# Side-chain swaps in a minibinder against a ribbon-helix-helix domain-containing protein

The site on this ribbon-helix-helix domain-containing protein posed a mixed chemical problem. Its helices presented a patch of leucine, valine, alanine and phenylalanine, bordered by acidic, basic and uncharged polar groups. A binder had to cover the nonpolar surface without leaving those neighbours buried and unpartnered. All structures and outcomes here were computed rather than measured, with each binding verdict resting on an assessment of a predicted interface.

Target sequence: MPGLKKRSVNLAGHATSVALEPEFWVVLETIAKERRISLAALIAELDSKRGESLLASFCRLSALAYAQGKGIAKRKKA

Starting 67-residue minibinder: MTFEEKLEKVVEALDKGDPSGAEEIQRALEELEEHANKLPASRRKIFVALIRALARRFEEIVEAEKS

A model of the two together, with the target as the first chain:
């Protein structure tokens, strides 16, 4: 087993699968809880901010930034 | 290469399943884990856990390429 956990998330009306290591899911759930939003809402926000990055990559980078105490990926205001 | 650029490179290579540059990626993972030693203890364990998950994923990718 490659050790990835797949979850399906509805993004802009499309079901999207995201596969991340369990440790990354734990951190993302923690972030969502701190922000008082659902995990799905957090992933939708990250999807809107990822630009050219793959969604899974941006999720991993956001979890890593959080773990460093640098804050997390947030929707940018124009 | 900045620390953030190194992080991005490692994450994207692992997400794509690309084993090219294996020694560079392994060195980057070691540097990232060493960076964790500079974090407060409460953050260190979380960051190390994430880095080790990436390292394990990379080892799986490299092993799969050996046929």
């Amino acid at each position: 087993m490659p050790g990835l956990k797949k979850r399906s998330v509805n993004l802009a009306g499309h079901a999207t699968s995201v596969a991340l290591e369990p440790e990354f899911w734990v951190v993302l759930e923690t972030i969502a809880k701190e922000r008082r939003i659902s995990l799905a809402a957090l992933i939708a926000e990250l999807d809107s901010k990822r630009g050219e990055s793959l969604l899974a990559s941006f999720c991993r980078l956001s979890a890593l930034a959080y773990a460093q105490g640098k804050g997390i990926a947030k929707r940018k205001k124009a | 290469m900045t620390f953030e650029e190194k992080l991005e490179k490692v994450v994207e290579a692992l997400d794509k399943g690309d084993p090219s540059g294996a020694e560079e990626i392994q060195r980057a993972l070691e540097e990232l884990e060493e960076h964790a030693n500079k974090l407060p203890a409460s953050r260190r364990k979380i960051f190390v856990a994430l880095i080790r998950a990436l390292a394990r994923r990379f080892e799986e990718i490299v092993e799969a390429e050996k046929s």

The binder met the target mainly through its first and third helices. Each variant was built on the best design so far, called the reference, and compared with it.

1. R57D/E60Q altered binder helix 3, where Arg57 lay against target Leu4 and Glu60 against target Pro2. The variant was predicted to bind about as well as the starting design, which remained the reference. Asp57 sat against the like-charged target Glu21, and Gln60 only grazed target Met1 and Pro2. The contacts did not explain why neighbouring acids carried no apparent cost.

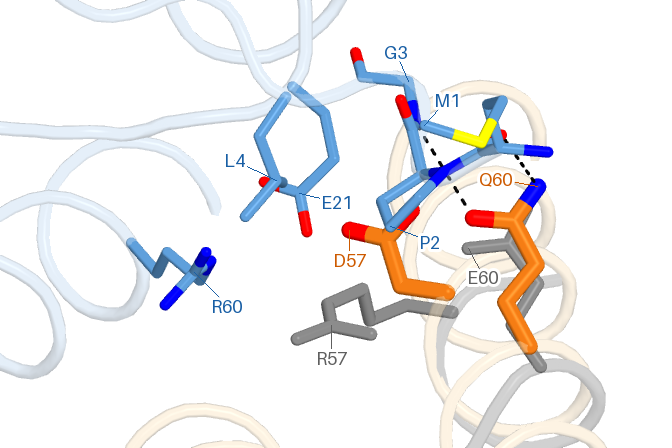
R57D/E60Q, with old side chains in gray, new ones in orange, and target Met1, Pro2, Gly3, Leu4, Glu21 and Arg60 in blue. These views use one predicted model apiece and draw its polar contacts as dashes; only those that persist from model to model count as bonds in the text.

2. L14V shortened a helix 1 residue that had no consistent contact with the target. This variant was predicted to bind better and became the reference. Val14 brushed target Glu21 and Arg60, and binder Glu8 gained a salt bridge to target Lys76. With so little direct contact, the benefit may have come from a small adjustment in how helix 1 sat.

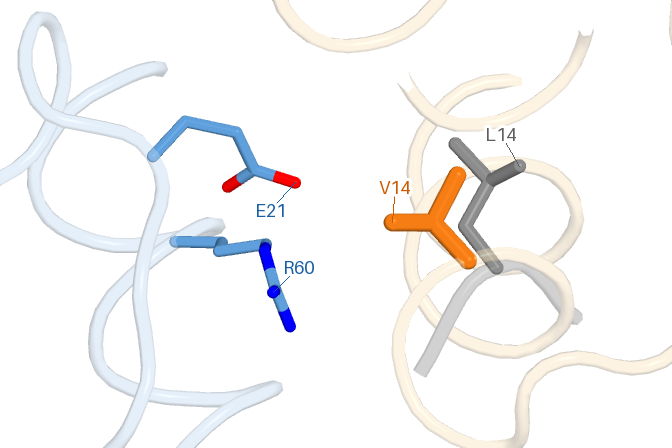
L14V beside target Glu21 and Arg60.

3. L39Y replaced a binder loop leucine that lightly touched target Gln68. Predicted binding was essentially unchanged, and leucine was kept. Tyr39 rested against Gln68 and hydrogen-bonded to it, while binder Phe3 lost its packing on the same residue. One contact may simply have been traded for another.

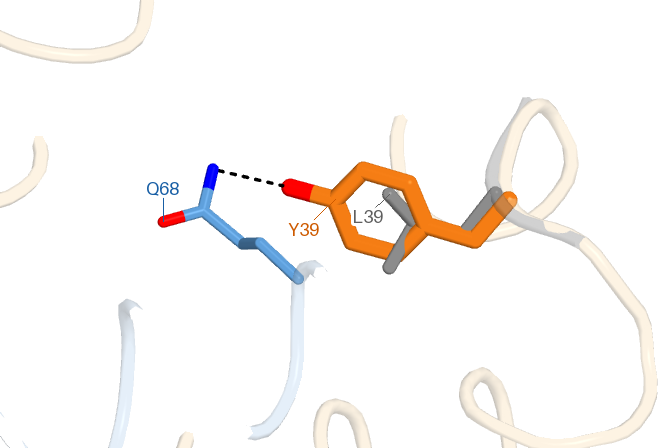
L39Y next to target Gln68.

4. E4F/A49N/R56F spanned both contacting helices. Binder Glu4 had formed a salt bridge with target Lys70, while in helix 3 Ala49 grazed target Glu23 and Arg56 paired with its charge. The variant was predicted to bind worse and was dropped. Neither phenylalanine found a steady partner, and Asn49 remained marginal. Losing charge pairs at the rim was a plausible cause, although no single swap could be blamed.

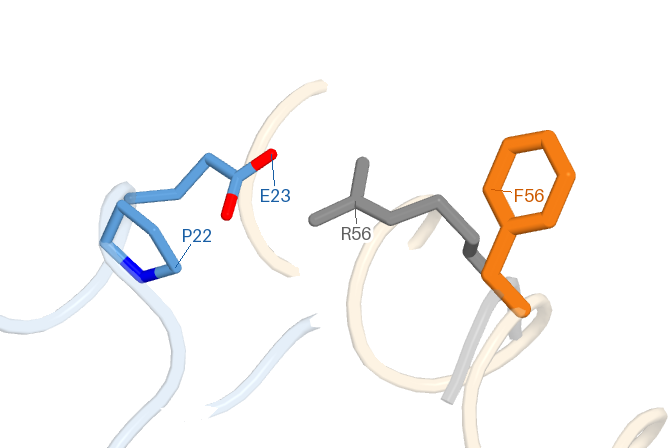
R56F with target Pro22 and Glu23.

5. E4D/L50I/I51M included the middle of helix 3, where Leu50 nestled among target Glu23, Phe24, Val27, Ala63 and Leu64. Binder Ile51 just reached target Leu64, and Glu4 paired with target Lys70. The prediction was for worse binding, so the reference stood. Asp4 preserved the salt bridge and Met51 packed against Leu64, but Ile50 no longer reached Val27. Isoleucine branches nearer the backbone and may have filled this hollow less well, though its effect was not isolated.

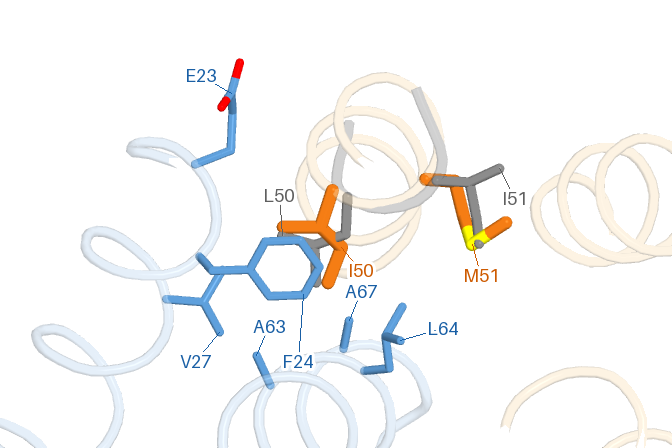
L50I/I51M among target Glu23, Phe24, Val27, Ala63, Leu64 and Ala67.

6. R43M/A49K/R56L ran along helix 3. Arg43 had hydrogen-bonded to the backbone of target Tyr66 and lain against target Ala67 and Gly69; Ala49 grazed target Glu23, with which Arg56 formed a salt bridge. This combination was predicted to bind worse and was set aside. Met43 retained only Ala67, Lys49 scarcely touched Glu23, and Leu56 had no stable contact. As in variant 4, the missing Glu23 salt bridge was a suspect, and the new lysine did not replace it.

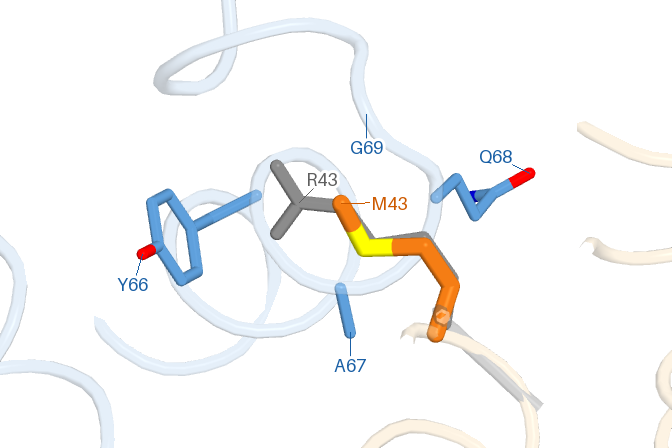
R43M beside target Tyr66, Ala67, Gln68 and Gly69.

7. R43H/L54K changed the same arginine, with its contacts around target Ala67, and binder Leu54, which rested on target Phe24 from helix 3. The variant was predicted to bind far worse and was discarded. It could not be placed reliably on the target, so its contacts were unknown. Forcing a lysine charge against nonpolar surface was a likely penalty, but histidine may have contributed.

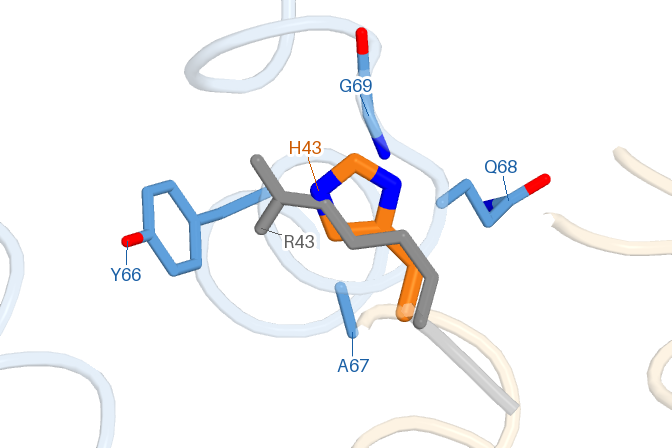
R43H laid onto the reference pose, with target Tyr66, Ala67, Gln68 and Gly69.

8. V11A trimmed a helix 1 valine that packed against target Ser57, Arg60 and Leu61. Binding was predicted to be worse, and valine stayed. Ala11 reached only Leu61. Binder Glu8 also lost its salt bridge to target Lys76, and binder Asp15 a hydrogen bond to target Ser57. The bulk of valine probably both covered the surface and positioned its polar neighbours.

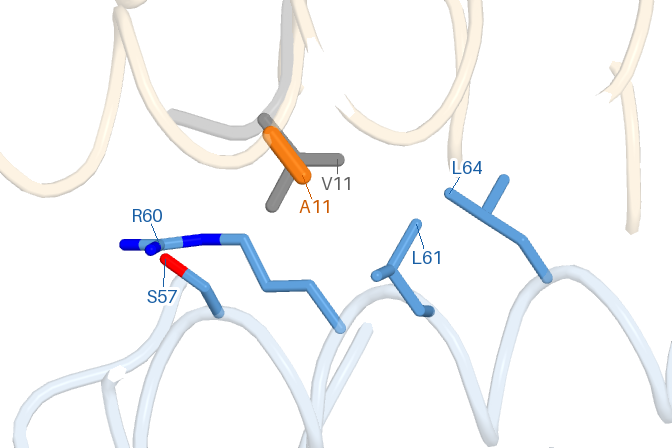
V11A facing target Ser57, Arg60, Leu61 and Leu64.

9. L7V/R43I/E60D involved binder Leu7, which lay on target Leu64 from helix 1; Arg43, which engaged target Tyr66, Ala67 and Gly69; and Glu60, which brushed target Pro2 and Gly3. Predicted to bind worse, the variant was not retained. Val7 only skimmed target Leu61 and Leu64, Ile43 met target Ala67 and Gln68 without a hydrogen bond, and Asp60 lost steady contact. Thinner packing on Leu64 was one possible cause among several.

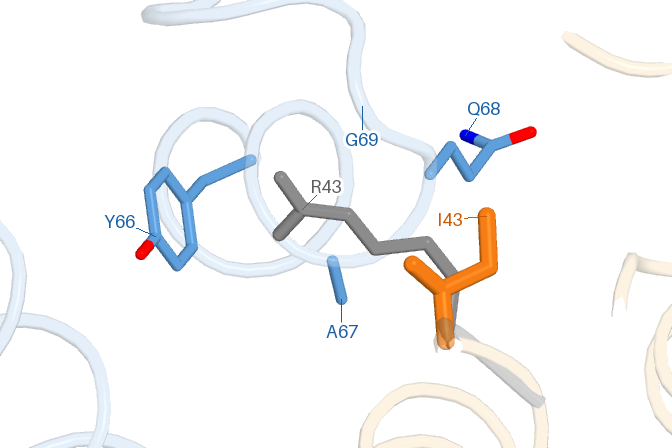
R43I near target Tyr66, Ala67, Gln68 and Gly69.

10. L50F put an aromatic ring in place of the binder leucine surrounded by target Glu23, Phe24, Val27, Ala63 and Leu64. This swap alone made predicted binding far worse, and it was rejected. No dependable bound arrangement emerged. Since both residues are hydrophobic, the result suggested a hollow too tight for the larger, rigid ring.

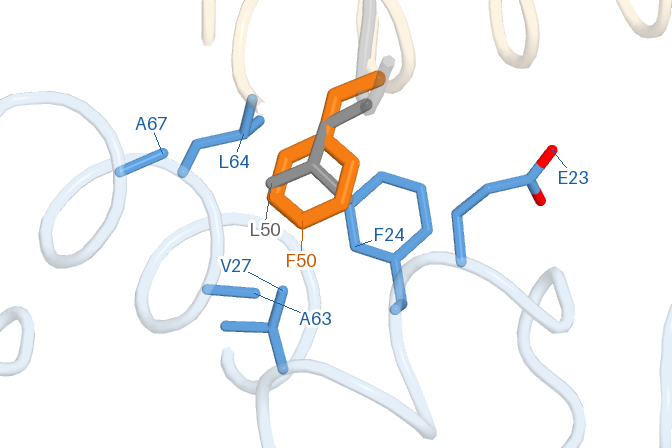
L50F with target Glu23, Phe24, Val27, Ala63, Leu64 and Ala67.

11. D15I/L54W replaced Asp15 of helix 1, which hydrogen-bonded to target Ser57 and formed a salt bridge with target Arg60, along with binder Leu54 on target Phe24. The pair was predicted to bind far worse, leaving the reference in place. Ile15 merely leaned on Arg60. Trp54 hydrogen-bonded to target Glu21 and touched target Phe24, Arg60 and Leu64, while binder Val11 lost target Leu61. Lost polar pairing, crowding by tryptophan, or both probably outweighed the added contacts.

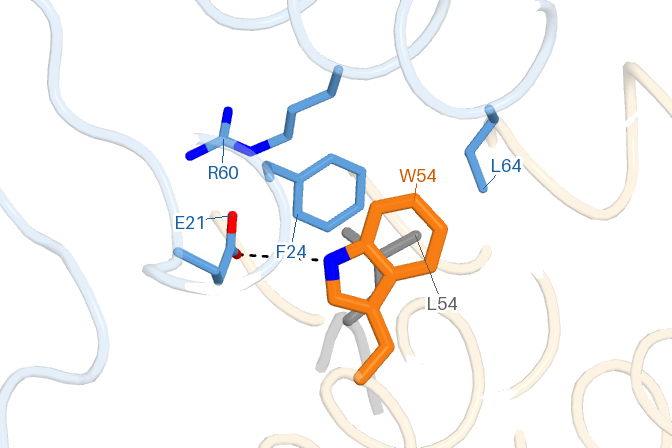
L54W among target Glu21, Phe24, Arg60 and Leu64.

12. F3T/G17E changed Phe3, which lay against target Gln68 near the start of helix 1, and Gly17, a binder loop residue without regular target contact. The variant was predicted to bind better, and both swaps were carried forward. Thr3 barely reached Gln68, and Glu17 had no steady partner. The contacts did not account for the gain, nor could it be assigned to either swap.

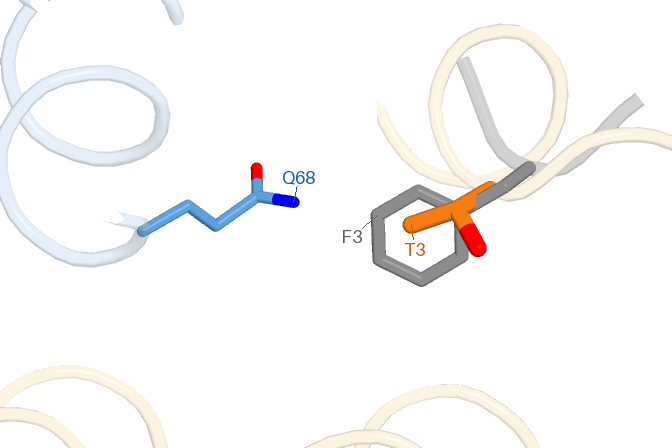
F3T beside target Gln68.

13. E4Q/E8Q neutralized two helix 1 acids. Glu4 had paired with target Lys70, and Glu8 with target Lys76 while also resting on target Leu61. The variant was predicted to bind about equally well, so the glutamates remained. Gln4 hydrogen-bonded to target Gln68 and Lys70, whereas Gln8 only grazed Leu61. These salt bridges appeared dispensable, perhaps because water screened them or the new hydrogen bonds compensated.

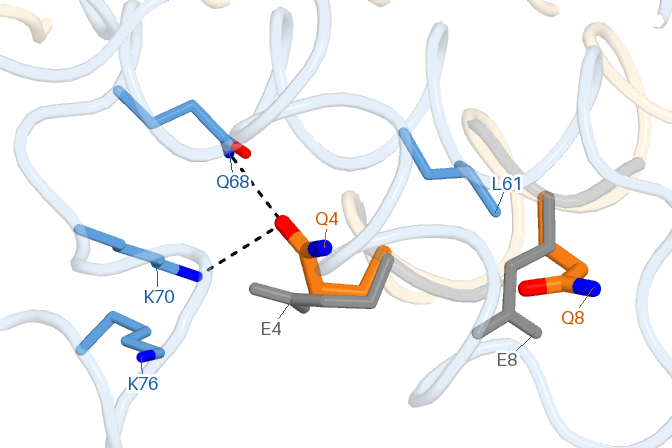
E4Q/E8Q with target Leu61, Gln68, Lys70 and Lys76.

14. L54F enlarged the binder leucine that touched target Phe24. Far worse binding was predicted, and leucine was retained. Phe54 contacted target Phe24, Arg60 and Leu64, and binder Glu8 lost its salt bridge to target Lys76. Because variant 13 had tolerated losing that bridge, the likelier explanation was that the ring disturbed how the helices seated, despite touching more of the target.

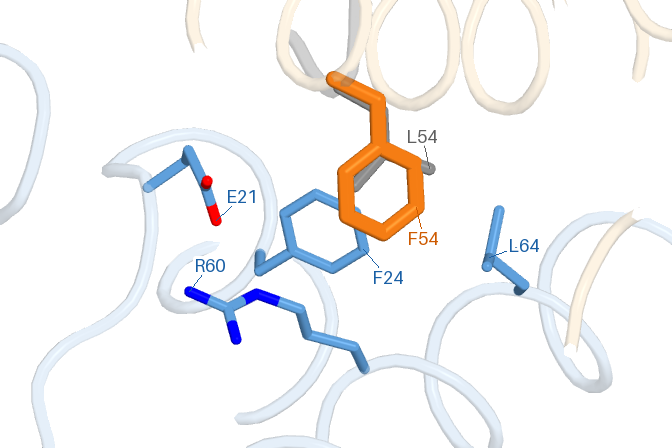
L54F among target Glu21, Phe24, Arg60 and Leu64.

15. R57Q removed the charge from a helix 3 residue lying against target Leu4 and Glu21. Predicted binding hardly moved, and the reference was unchanged. Gln57 kept both contacts and added a hydrogen bond to the backbone of target Pro2, while binder Asp15 gained one to the backbone of target Ser57. Such bonds replace bonds to water, which may explain the lack of a clear benefit.

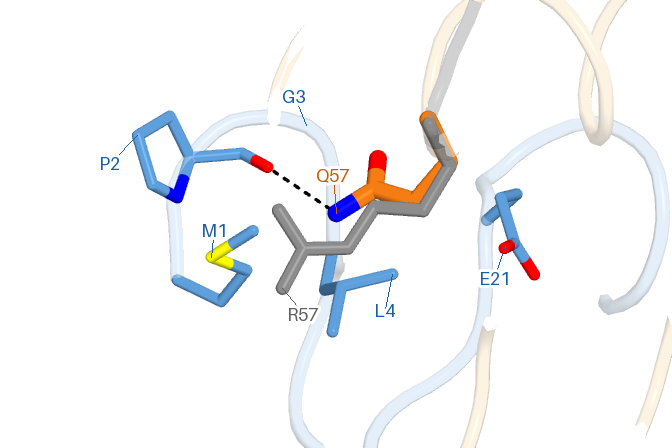
R57Q near target Met1, Pro2, Gly3, Leu4 and Glu21.

16. P40S/R57Q/S67Q combined that swap beside target Leu4 and Glu21 with changes in the loop before helix 3 and at the binder's C-terminus, where neither old residue had steady target contact. This variant was predicted to bind better and became the reference. Both hydrogen bonds from variant 15 reappeared, and binder Ile61 now packed against target Met1. Ser40 and Gln67 had no regular target partners. As R57Q alone had been neutral, one or both presumably helped indirectly, possibly together with it.

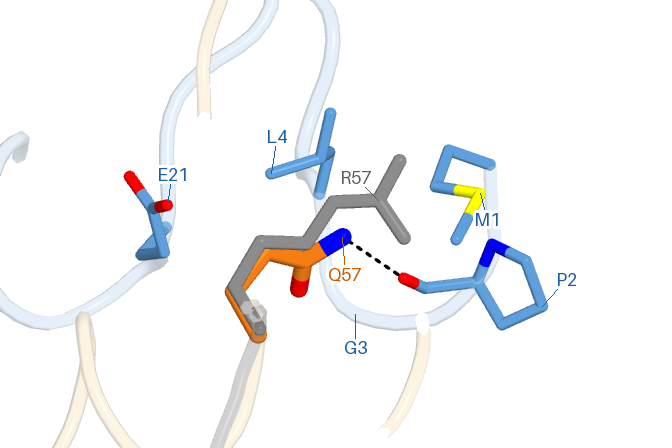
R57Q within P40S/R57Q/S67Q, with target Met1, Pro2, Gly3, Leu4 and Glu21.

17. R43Q replaced the helix 3 arginine, which in this reference lay on target Ala67 and Gly69 without its earlier hydrogen bond. The variant was predicted to bind much like the reference and was not adopted. Gln43 kept only the Ala67 contact, suggesting that neither the charge nor the full reach of arginine was needed in this setting.

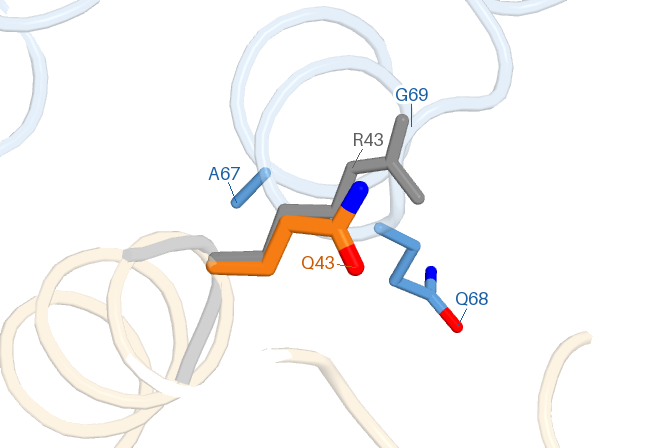
R43Q beside target Ala67, Gln68 and Gly69.

18. V14I/D15R/E60D altered both contacting helices. Binder Val14 had grazed target Glu21 and Arg60, and binder Glu60 target Met1 and Pro2. Asp15 had rested on the target's Leu54 and hydrogen-bonded to the side chain and backbone of target Ser57. The variant was predicted to bind far worse and was discarded. No trustworthy placement was obtained. Arginine probably disrupted the Ser57 bonds and brought like charge near target Arg60, although the other swaps could not be excluded.

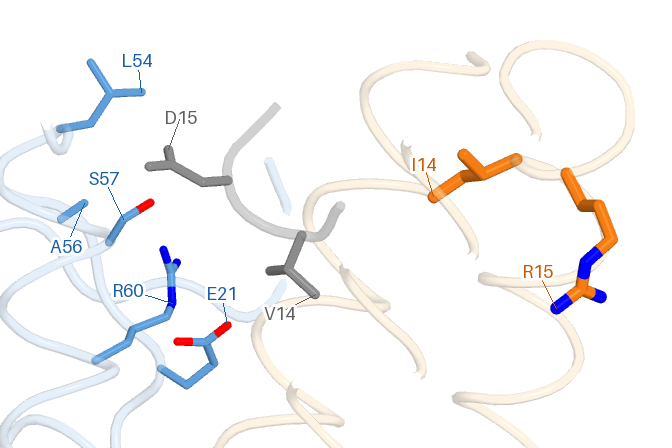
V14I/D15R laid onto the reference pose, with target Glu21, Leu54, Ala56, Ser57 and Arg60.

The best design overall was variant 16, which carried F3T/L14V/G17E/P40S/R57Q/S67Q. It was predicted to bind far better than the starting design, and its interface was modelled with confidence.

Final sequence: MTTEEKLEKVVEAVDKEDPSGAEEIQRALEELEEHANKLSASRRKIFVALIRALARQFEEIVEAEKQ

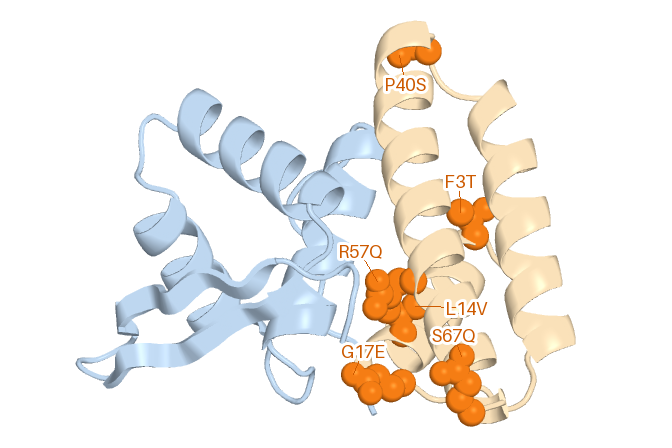
The final complex, with the target in pale blue, the binder in pale orange and side chains that differ from the start as orange spheres.

Taken together, the predictions favored a closely fitted aliphatic centre: binder Leu50 in the hollow around target Phe24, Val27, Ala63 and Leu64, binder Leu54 on target Phe24, and binder Val11 across target Ser57, Arg60 and Leu61. Binder Leu7, Ile46, Phe47 and Ala53 extended this surface, although none was varied alone. At the rim, the predictions favored a short acid at binder position 15 for target Ser57, and arginine at binder position 56 for target Glu23, both inferred from combined swaps.

Binder positions 4, 8, 43 and 57 tolerated glutamine. The predicted gains came from variants that left the centre intact and changed peripheral residues, with valine at position 14 the only individually demonstrated benefit. The changes to avoid, by these predictions, were aromatic rings at binder positions 50 and 54 and a smaller residue at 11, and probably also a charge at 54 or the loss of Asp15 or Arg56.